# Reading an antibody interface with a bacterial ferredoxin

The target was the naphthalene 1,2-dioxygenase system ferredoxin subunit from Bradyrhizobium.

Target sequence: MTDQGTWHDAAALSALSEGEPYGIEIGHHHIALYRVGNEYYATSNICTHAEALLSDGMLDGCEIECPLHMGRFDIRTGEALSSPVEIDIQTYPVRAAGDRLEVCLPA

Starting antibody Fv, numbered sequentially along each of VH and VL: VH: QVQLVESGGGVVQPGRSLRLSCAASGFTFKYYSLHWVRQTTGKGLEWVAIIRPDENNKYYADSVKGRLTISRDNSKNTLYLQMNSLRVEDTALYYCARLYYGSSPSSYPRFIWGQGTMVTVSS VL: DIQMTQSPSTLSASVGDRVTITCRASQSISKFLAWYQQKPGKAPNLLIYKASRLQSGVPSRFSGSGSGTEFTLTISSLQPDDFATYYCQQVYELYTFGQGTRVEIK

The predicted pose of the binder on its target:
Amino acid sequence: MTDQGTWHDAAALSALSEGEPYGIEIGHHHIALYRVGNEYYATSNICTHAEALLSDGMLDGCEIECPLHMGRFDIRTGEALSSPVEIDIQTYPVRAAGDRLEVCLPA
Amino acid sequence: QVQLVESGGGVVQPGRSLRLSCAASGFTFKYYSLHWVRQTTGKGLEWVAIIRPDENNKYYADSVKGRLTISRDNSKNTLYLQMNSLRVEDTALYYCARLYYGSSPSSYPRFIWGQGTMVTVSS
Amino acid sequence: DIQMTQSPSTLSASVGDRVTITCRASQSISKFLAWYQQKPGKAPNLLIYKASRLQSGVPSRFSGSGSGTEFTLTISSLQPDDFATYYCQQVYELYTFGQGTRVEIK
């Protein structure tokens, strides 16, 4: 059985401000949502170095900086970009559906 | 497009001051870190300074600490470099720069640059 | 600041040669190293990131290796388009460039 993930309602598009990370919870998943220009992205909200919320961090273009130890990730790919983070962060597909943003989470 | 246009360069004597400006357009300026990078003829690239989106987080290369000050005015979409106590070794082409992100998952962030403004420090 | 030292400073080579440039960091930078190519009058172009990963659109004759303090850029068979200056850059803490390596036609 192929695991294709399931689309979930995440937020109103109007709730997402450019440059301001937005944290949500869907089931057991902690998700950070981002808006950069006209593009939307989603990652796990839990920093891979220390237990901190990325939605409390600074968004700098497409780089999210963890608020605790300043490690940075690429929100498009999840790639760890600087010390002290070395483990990539999980990303999730997003799509606009009407005036809502949806996120694809594993089953 | 993203455009970064540097200005304020010139010829000055050692010990004097200059203020460089970078006018930015084509993106939401206040949500990006901006950098100064300089390049000397024959010596290569040297990263100089970064200022974060919040205007208060600034970092400098050791070679320029205490003499050069990066600042920004988010209401004017303008980055600045105040250069004091200039030395001959500060002679360089000064670039305003910002990281650029492609939409492809395989694209790594890279700097995009203005045209540069030339600073020449000589007696 | 983390210091980055490249060697050699200048390298003369012929088309078809295998070219190797080294870069040493003054402290461990894990794999957070990039390689750039710059031609006269042009902006630098990213070739390699995270020490060994090719940027999109970069020919496969370019490769990178290393971790910690020692890193290598290799061009397996030099082409006419590869005569340029090459810079390493650490991005572990801030953004320090090496002093550059100019690759010249022999």
């Amino acid at each position: 059985m192929t695991d294709q993930g399931t689309w979930h309602d995440a937020a109103a598009l109007s709730a997402l401000s450019e440059g301001e990370p937005y944290g949500i919870e869907i089931g057991h998943h902690h998700i950070a949502l981002y808006r950069v220009g006209n593009e939307y992205y989603a990652t796990s909200n839990i920093c891979t170095h220390a237990e901190a919320l990325l939605s409390d961090g600074m968004l700098d273009g497409c780089e999210i900086e963890c608020p605790l130890h300043m490690g940075r990730f690429d929100i498009r790919t999840g790639e760890a970009l600087s010390s002290p983070v070395e483990i990539d962060i999980q990303t999730y597909p997003v799509r606009a559906a009407g005036d809502r943003l949806e996120v694809c989470l594993p089953a | 497009q993203v455009q970064l246009v540097e200005s304020g360069g010139g010829v000055v004597q050692p010990g004097r001051s200059l203020r460089l400006s970078c006018a930015a357009s084509g993106f939401t300026f206040k949500y990006y870190s901006l950098h100064w990078v300089r390049q000397t003829t024959g010596k290569g690239l040297e990263w100089v300074a970064i200022i974060r989106p919040d205007e208060n987080n600034k970092y400098y290369a050791d070679s320029v600490k205490g003499r050069l000050t990066i600042s920004r005015d988010n209401s004017k979409n303008t980055l600045y470099l105040q250069m004091n106590s200039l030395r001959v070794e500060d002679t360089a082409l000064y670039y305003c720069a910002r990281l650029y992100y492609g939409s492809s998952p395989s694209s790594y962030p890279r700097f995009i640059w203005g045209q540069g403004t030339m600073v020449t420090v000589s007696s | 600041d983390i210091q980055m030292t490249q060697s050699p400073s200048t390298l003369s080579a012929s088309v078809g040669d295998r070219v190797t440039i080294t870069c040493r960091a003054s402290q461990s930078i894990s794999k957070f190293l990039a390689w750039y190519q710059q031609k006269p009058g042009k902006a630098p172009n990213l070739l390699i990131y995270k020490a060994s990963r090719l940027q999109s659109g970069v020919p496969s004759r370019f490769s990178g290796s290393g971790s910690g303090t020692e890193f290598t850029l290799t061009i397996s068979s030099l082409q006419p388009d590869d005569f340029a200056t090459y810079y390493c850059q650490q991005v572990y803490e801030l953004y320090t460039f090496g002093q550059g390596t100019r690759v010249e036609i022999k």

Every structure and every shift in binding described here came from computation, not measurement.

## The heavy-chain loops and the edge of CDR-L3

The first step paired VH Y32L with VH P109W, and its predicted binding outlook was strongly negative. In the starting design, the first baseline, VH Y32 rested against target G61, while VH P109 only grazed target E63, D74 and R76. The variant could not be placed reliably on the target, so there were no new contacts to read. Leucine may have covered the glycine less well than a flat ring, or tryptophan may have been too bulky. Neither mutation was kept.

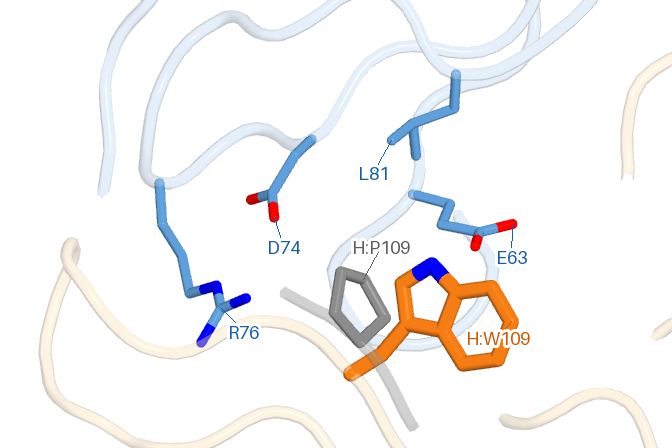
VH P109W is shown near target E63, D74, R76 and L81, with the old side chain gray, the new one orange and the target residues blue. Only one of the repeated predictions is pictured each time, with dashes for its possible hydrogen bonds; the text counts only contacts that most of the models share.

When VH Y31F and VL V91H were applied, binding was expected to strengthen. Without its hydroxyl, VH F31 lost a hydrogen bond to the backbone of target E18, but it still lay against target E18 and G19 and kept its backbone bond to target G61. VL V91 had merely brushed target R72, L81 and S82, whereas histidine made a hydrogen bond to the backbone of target L81. That bond, which a valine side chain cannot form, was a plausible source of the gain, although neither mutation was tested alone. Both entered the baseline.

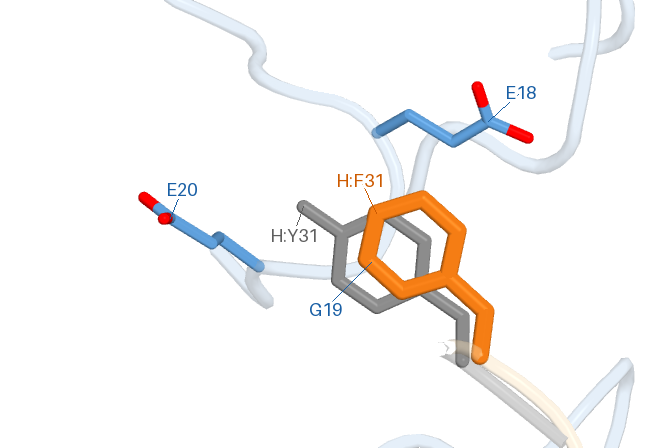
VH Y31F is shown beside target E18, G19 and E20.

Carrying VH S33Q and VH D54N, the Fv was predicted to bind far worse than the baseline. VH S33 had hydrogen-bonded to target D60 through both backbone and side chain, and VH D54 had leaned on target M58. No dependable bound arrangement emerged for the variant. A short serine can hold a carboxylate close to the main chain, and the longer glutamine may have spoiled that geometry, though the lost charge at VH 54 could also have mattered. The pair was discarded.

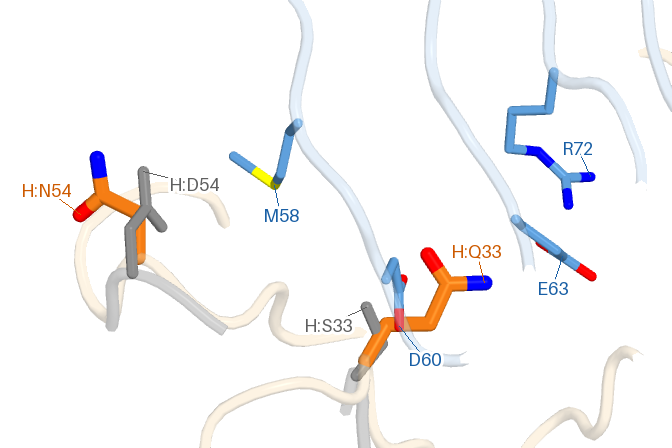
VH S33Q and VH D54N are laid onto the baseline's pose, near target M58, D60, E63 and R72.

## CDR-L3 and the target loop around S83

For VL Y92W, the modelled binding outlook was positive. Tyrosine had contacted target S83, with hydrogen bonds from its backbone. Tryptophan preserved those bonds and spread across target S82, S83, P84 and E86, and a hydrogen bond also appeared between VL Y95 and target R72. The larger ring system probably suited this loop because it covered more surface without disturbing the backbone pairing. The mutation was carried forward.

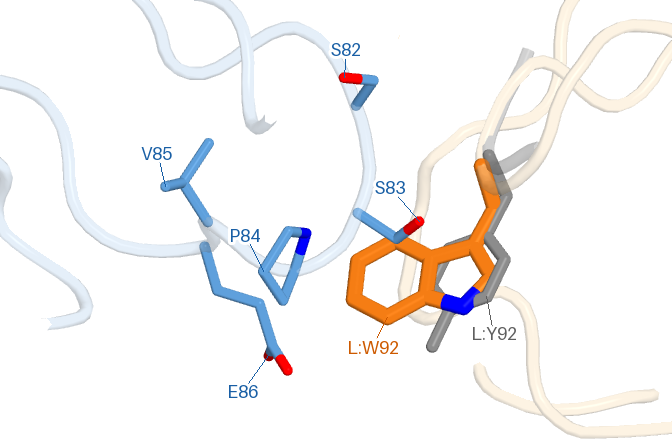
VL Y92W is shown against target S82, S83, P84, V85 and E86.

## Around target D60 and E63, and across to CDR-L1

With VH R52G, VH S104A and VH S107F applied, binding was expected to weaken. VH R52 had lain against target M58 and formed salt bridges with target D60 and E65, despite the nearby positive charge of target R72. Glycine kept no lasting contact, and VH A104 lost the serine's faint touch on target R76. VH F107 traded a backbone hydrogen bond to target R76 for packing against target R76 and T77, while the bond from VL Y95 to target R72 disappeared. The lost salt bridges seemed the likeliest cost, but this step could not isolate them. The baseline stood.

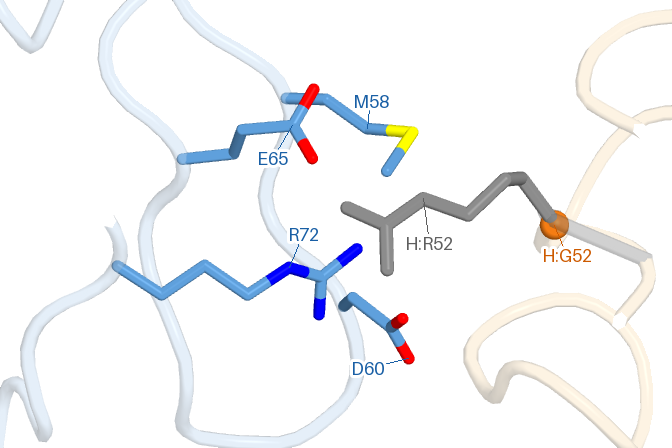
VH R52G is shown with target M58, D60, E65 and R72.

An Fv bearing VH L99F and VH Y101P was computed to bind much worse than the baseline. VH L99 had scarcely reached target E63, but VH Y101 had nestled among target G61, C62, E63 and R76, with hydrogen bonds to target D60, E63 and R76. The variant had no trustworthy placement. Proline removes both the aromatic ring and the backbone NH, which could have undone this network, and phenylalanine might have added crowding. Both were dropped.

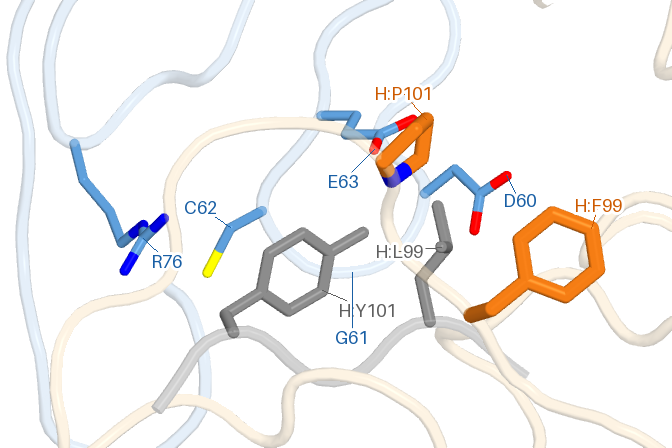
VH Y101P and VH L99F are laid onto the baseline's pose, beside target D60, G61, C62, E63 and R76.

The combination of VH T28V, VH P53K and VL F32L had a sharply negative predicted outlook. VH 28 stayed at the fringe of target E18. VH K53 kept the proline's contact with target M58, lost that with target D60 and hydrogen-bonded to the backbones of target G19 and L59. VL F32 had covered target A80, L81, S82 and E86, of which leucine retained only S82. Elsewhere, VL S30 and VL H91 gained packing, but VH Y101 lost its bond to target E63 and VL W92 left target S82. Reduced aromatic coverage or a loop loosened by losing proline may have outweighed the gains. None of the three was retained.

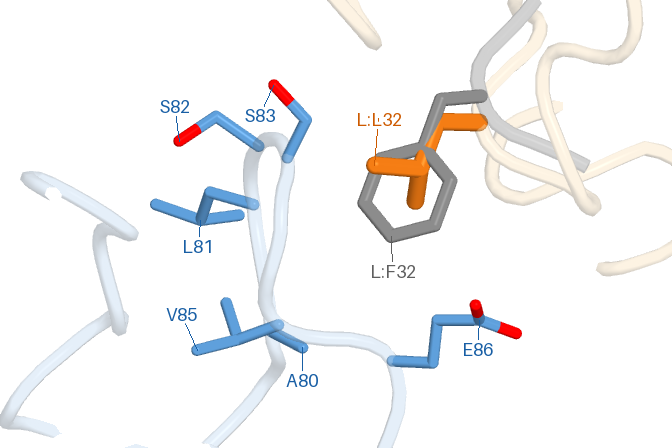
VL F32L is shown near target A80, L81, S82, S83, V85 and E86.

Once VH L99K was introduced, the hold on the target was predicted to tighten. Where leucine had only skimmed target E63, lysine formed a salt bridge with it. A long, flexible side chain with a positive tip apparently suited this acidic neighbor better than a hydrocarbon did. As the only mutation in the step, it could take the credit, and it joined the baseline.

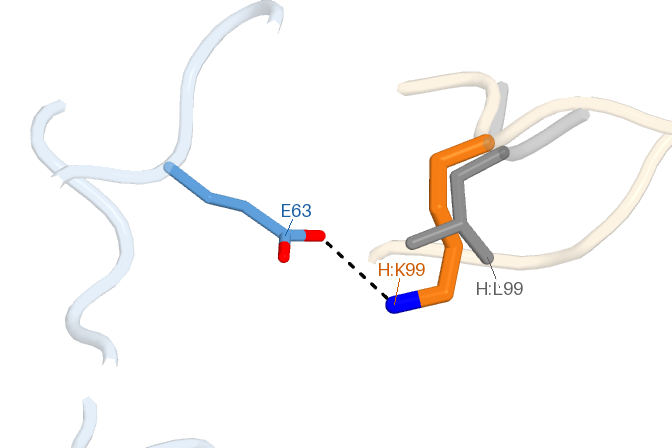
VH L99K is shown next to target E63.

## CDR-L2 and the rim of CDR-H1

Carrying VH T28S, VL Y49Q and VL R53K, the Fv was modelled as binding better than the baseline. VH S28 remained marginal to target E18, and the framework residue VL Q49 gave up the tyrosine's slight contact with target E79. VL K53 preserved the arginine's salt bridge to target E79 and also settled against that residue. VH G102 gained a backbone hydrogen bond to target R76, while VH Y108 came away from target L81 and VL F32 from target E86. A closer fit by lysine may have helped, but these mixed changes singled out no cause. All three mutations were kept.

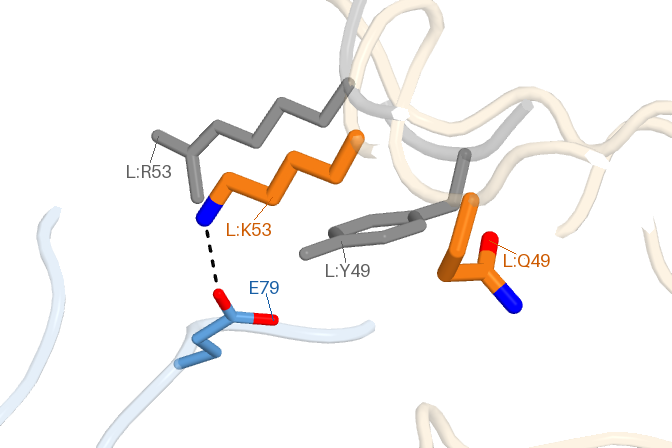
VL R53K and VL Y49Q are shown around target E79.

## The CDR3 loops of both chains

VH Y101H gave a strongly negative outlook for predicted binding. Histidine maintained the hydrogen bonds to target E63 and R76 and the packing against target C62, E63 and R76, losing only the contact with target G61. Tyrosine's longer reach may have mattered, but the contacts did not fully explain so large a drop. Tyrosine stayed in the baseline.

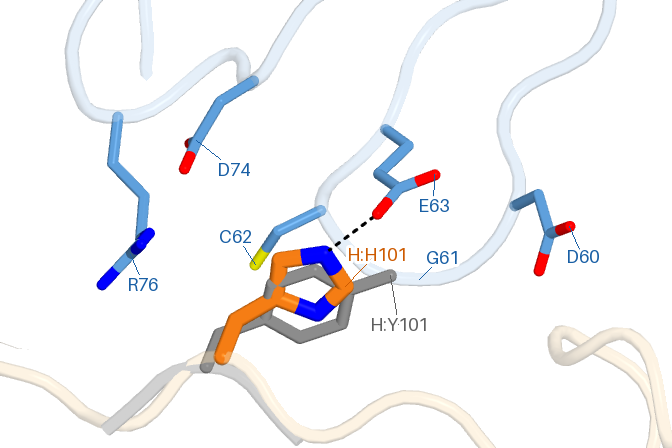
VH Y101H is shown among target D60, G61, C62, E63, D74 and R76.

When VH P109F was applied, binding was expected to weaken greatly. Both residues rested on target L81, and VH K99 even gained packing against target E63, so the contacts offered no explanation. Proline restricts the backbone and may have helped shape CDR-H3, an inference that also fitted the earlier variant containing VH P109W. The mutation was not kept.

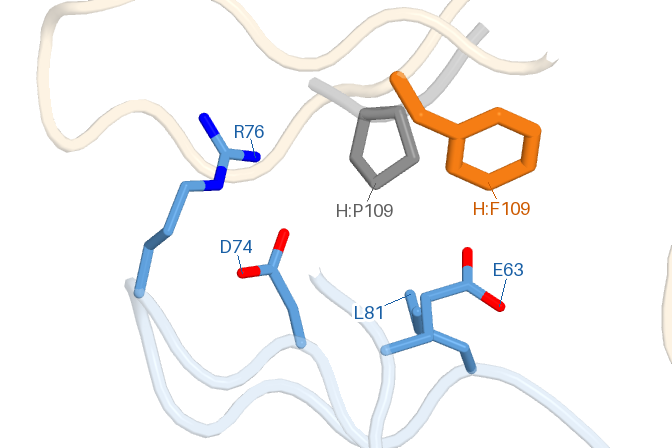
VH P109F is shown near target E63, D74, R76 and L81.

With VL W92K, the Fv was predicted to bind far more weakly than the baseline. Tryptophan had spanned target S82, S83, P84 and E86. Lysine touched only target S83 and lost the backbone hydrogen bonds to it, and VL F32 slipped off target A80. No salt bridge formed with target E86, so a nearby acid was no guarantee that lysine would find a partner. This position seemed to need a broad ring, and tryptophan remained.

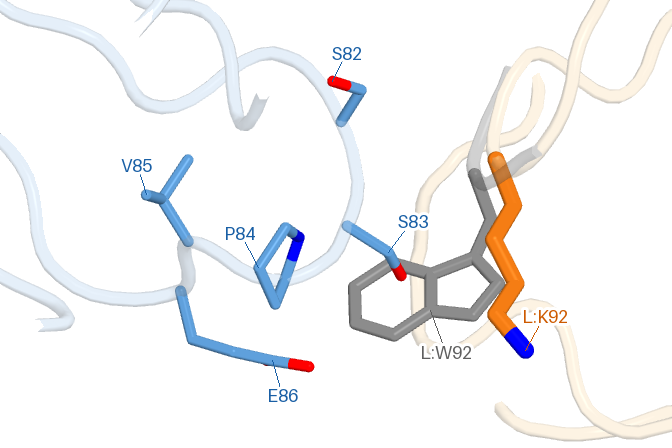
VL W92K is shown against target S82, S83, P84, V85 and E86.

The computed outlook for VH Y108R was negative. Arginine replaced the tyrosine's packing on target E79 with a salt bridge, but VL K53 lost its own packing there and VH G102 lost its bond to target R76. Because target E79 already had a positive partner in VL K53, a second may have added too little to pay for the disturbance. The baseline was unchanged.

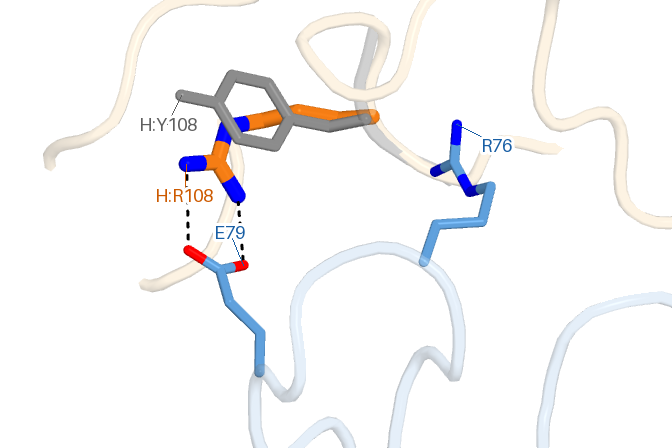
VH Y108R is shown with target R76 and E79.

On introducing VL Y95K, binding was predicted to loosen. Tyrosine had hydrogen-bonded to target R72, whereas lysine made no stable contact. VL F32 regained its contact with target E86, but that did not compensate. A hydroxyl can accept a hydrogen bond from arginine, while a charged amine cannot and was probably repelled. The mutation was set aside.

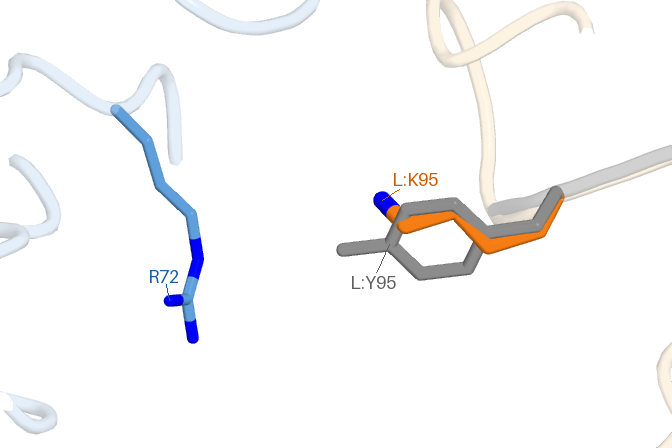
VL Y95K is shown beside target R72.

## The margins of CDR-H2, CDR-H3 and CDR-L1

Carrying VH D54Y, VH Y108L and VL S30Y, the Fv was expected to bind worse than the baseline. VH Y54 turned a glancing contact with target M58 into packing and bonded to the backbone of target G19. VL Y30 kept the serine's hydrogen bond to target E86 and added packing. However, VH L108 left target E79 and only brushed target R76, and VH P109 parted from target L81. The CDR-H3 losses may have dominated, consistent with the result for VH Y108R, but the three effects could not be separated. None was adopted.

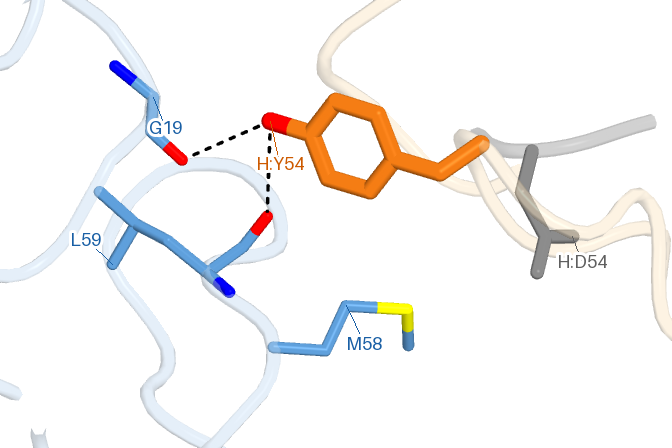
VH D54Y is shown near target G19, M58 and L59.

## The interface as a whole

The best design combined VH T28S, Y31F and L99K with VL Y49Q, R53K, V91H and Y92W. It was predicted to bind far better than the starting Fv, and its interface was modelled with confidence.

Final sequence: VH: QVQLVESGGGVVQPGRSLRLSCAASGFSFKFYSLHWVRQTTGKGLEWVAIIRPDENNKYYADSVKGRLTISRDNSKNTLYLQMNSLRVEDTALYYCARKYYGSSPSSYPRFIWGQGTMVTVSS VL: DIQMTQSPSTLSASVGDRVTITCRASQSISKFLAWYQQKPGKAPNLLIQKASKLQSGVPSRFSGSGSGTEFTLTISSLQPDDFATYYCQQHWELYTFGQGTRVEIK

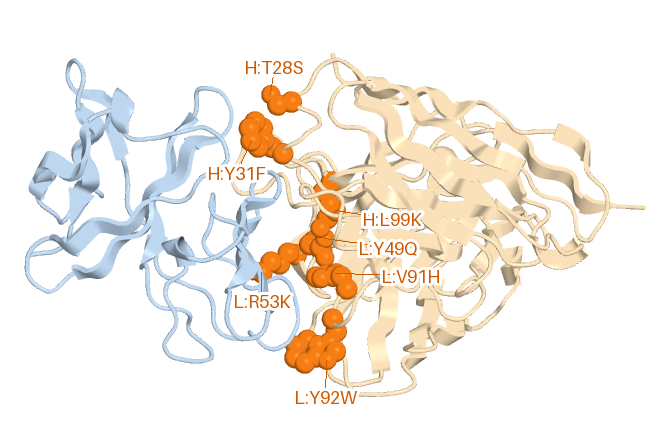
The whole final complex is shown with the target pale blue, the binder pale orange and the side chains that differ from the start as orange spheres.

The predictions favored positive side chains that each had their own acidic partner: VH R52 with target E65, VH K99 with target E63, VL K50 with target D88 and VL K53 with target E79. They also favored aromatic rings over the target's loops, with VH F31 on target E18 and G19, VH Y32 and Y101 around target G61, VL F32 along target A80 to S82, and VL W92 around target S83. Single mutations gave the clearest support for lysine at VH 99, tryptophan at VL 92, proline at VH 109 and tyrosine at VH 101, VH 108 and VL 95. Support for a small hydrogen-bonding residue at VH 33, facing target D60, and for histidine at VL 91, facing the backbone of target L81, came only from combined mutations.

The predictions disfavored shrinking the rings at VH 101 and VL 92, putting a bulky aromatic in place of VH P109, and adding positive charge where it faced target R72 without an acidic partner or doubled up on target E79. On this acidic surface, an added charge improved predicted binding when it reached a carboxylate without displacing a useful aromatic contact.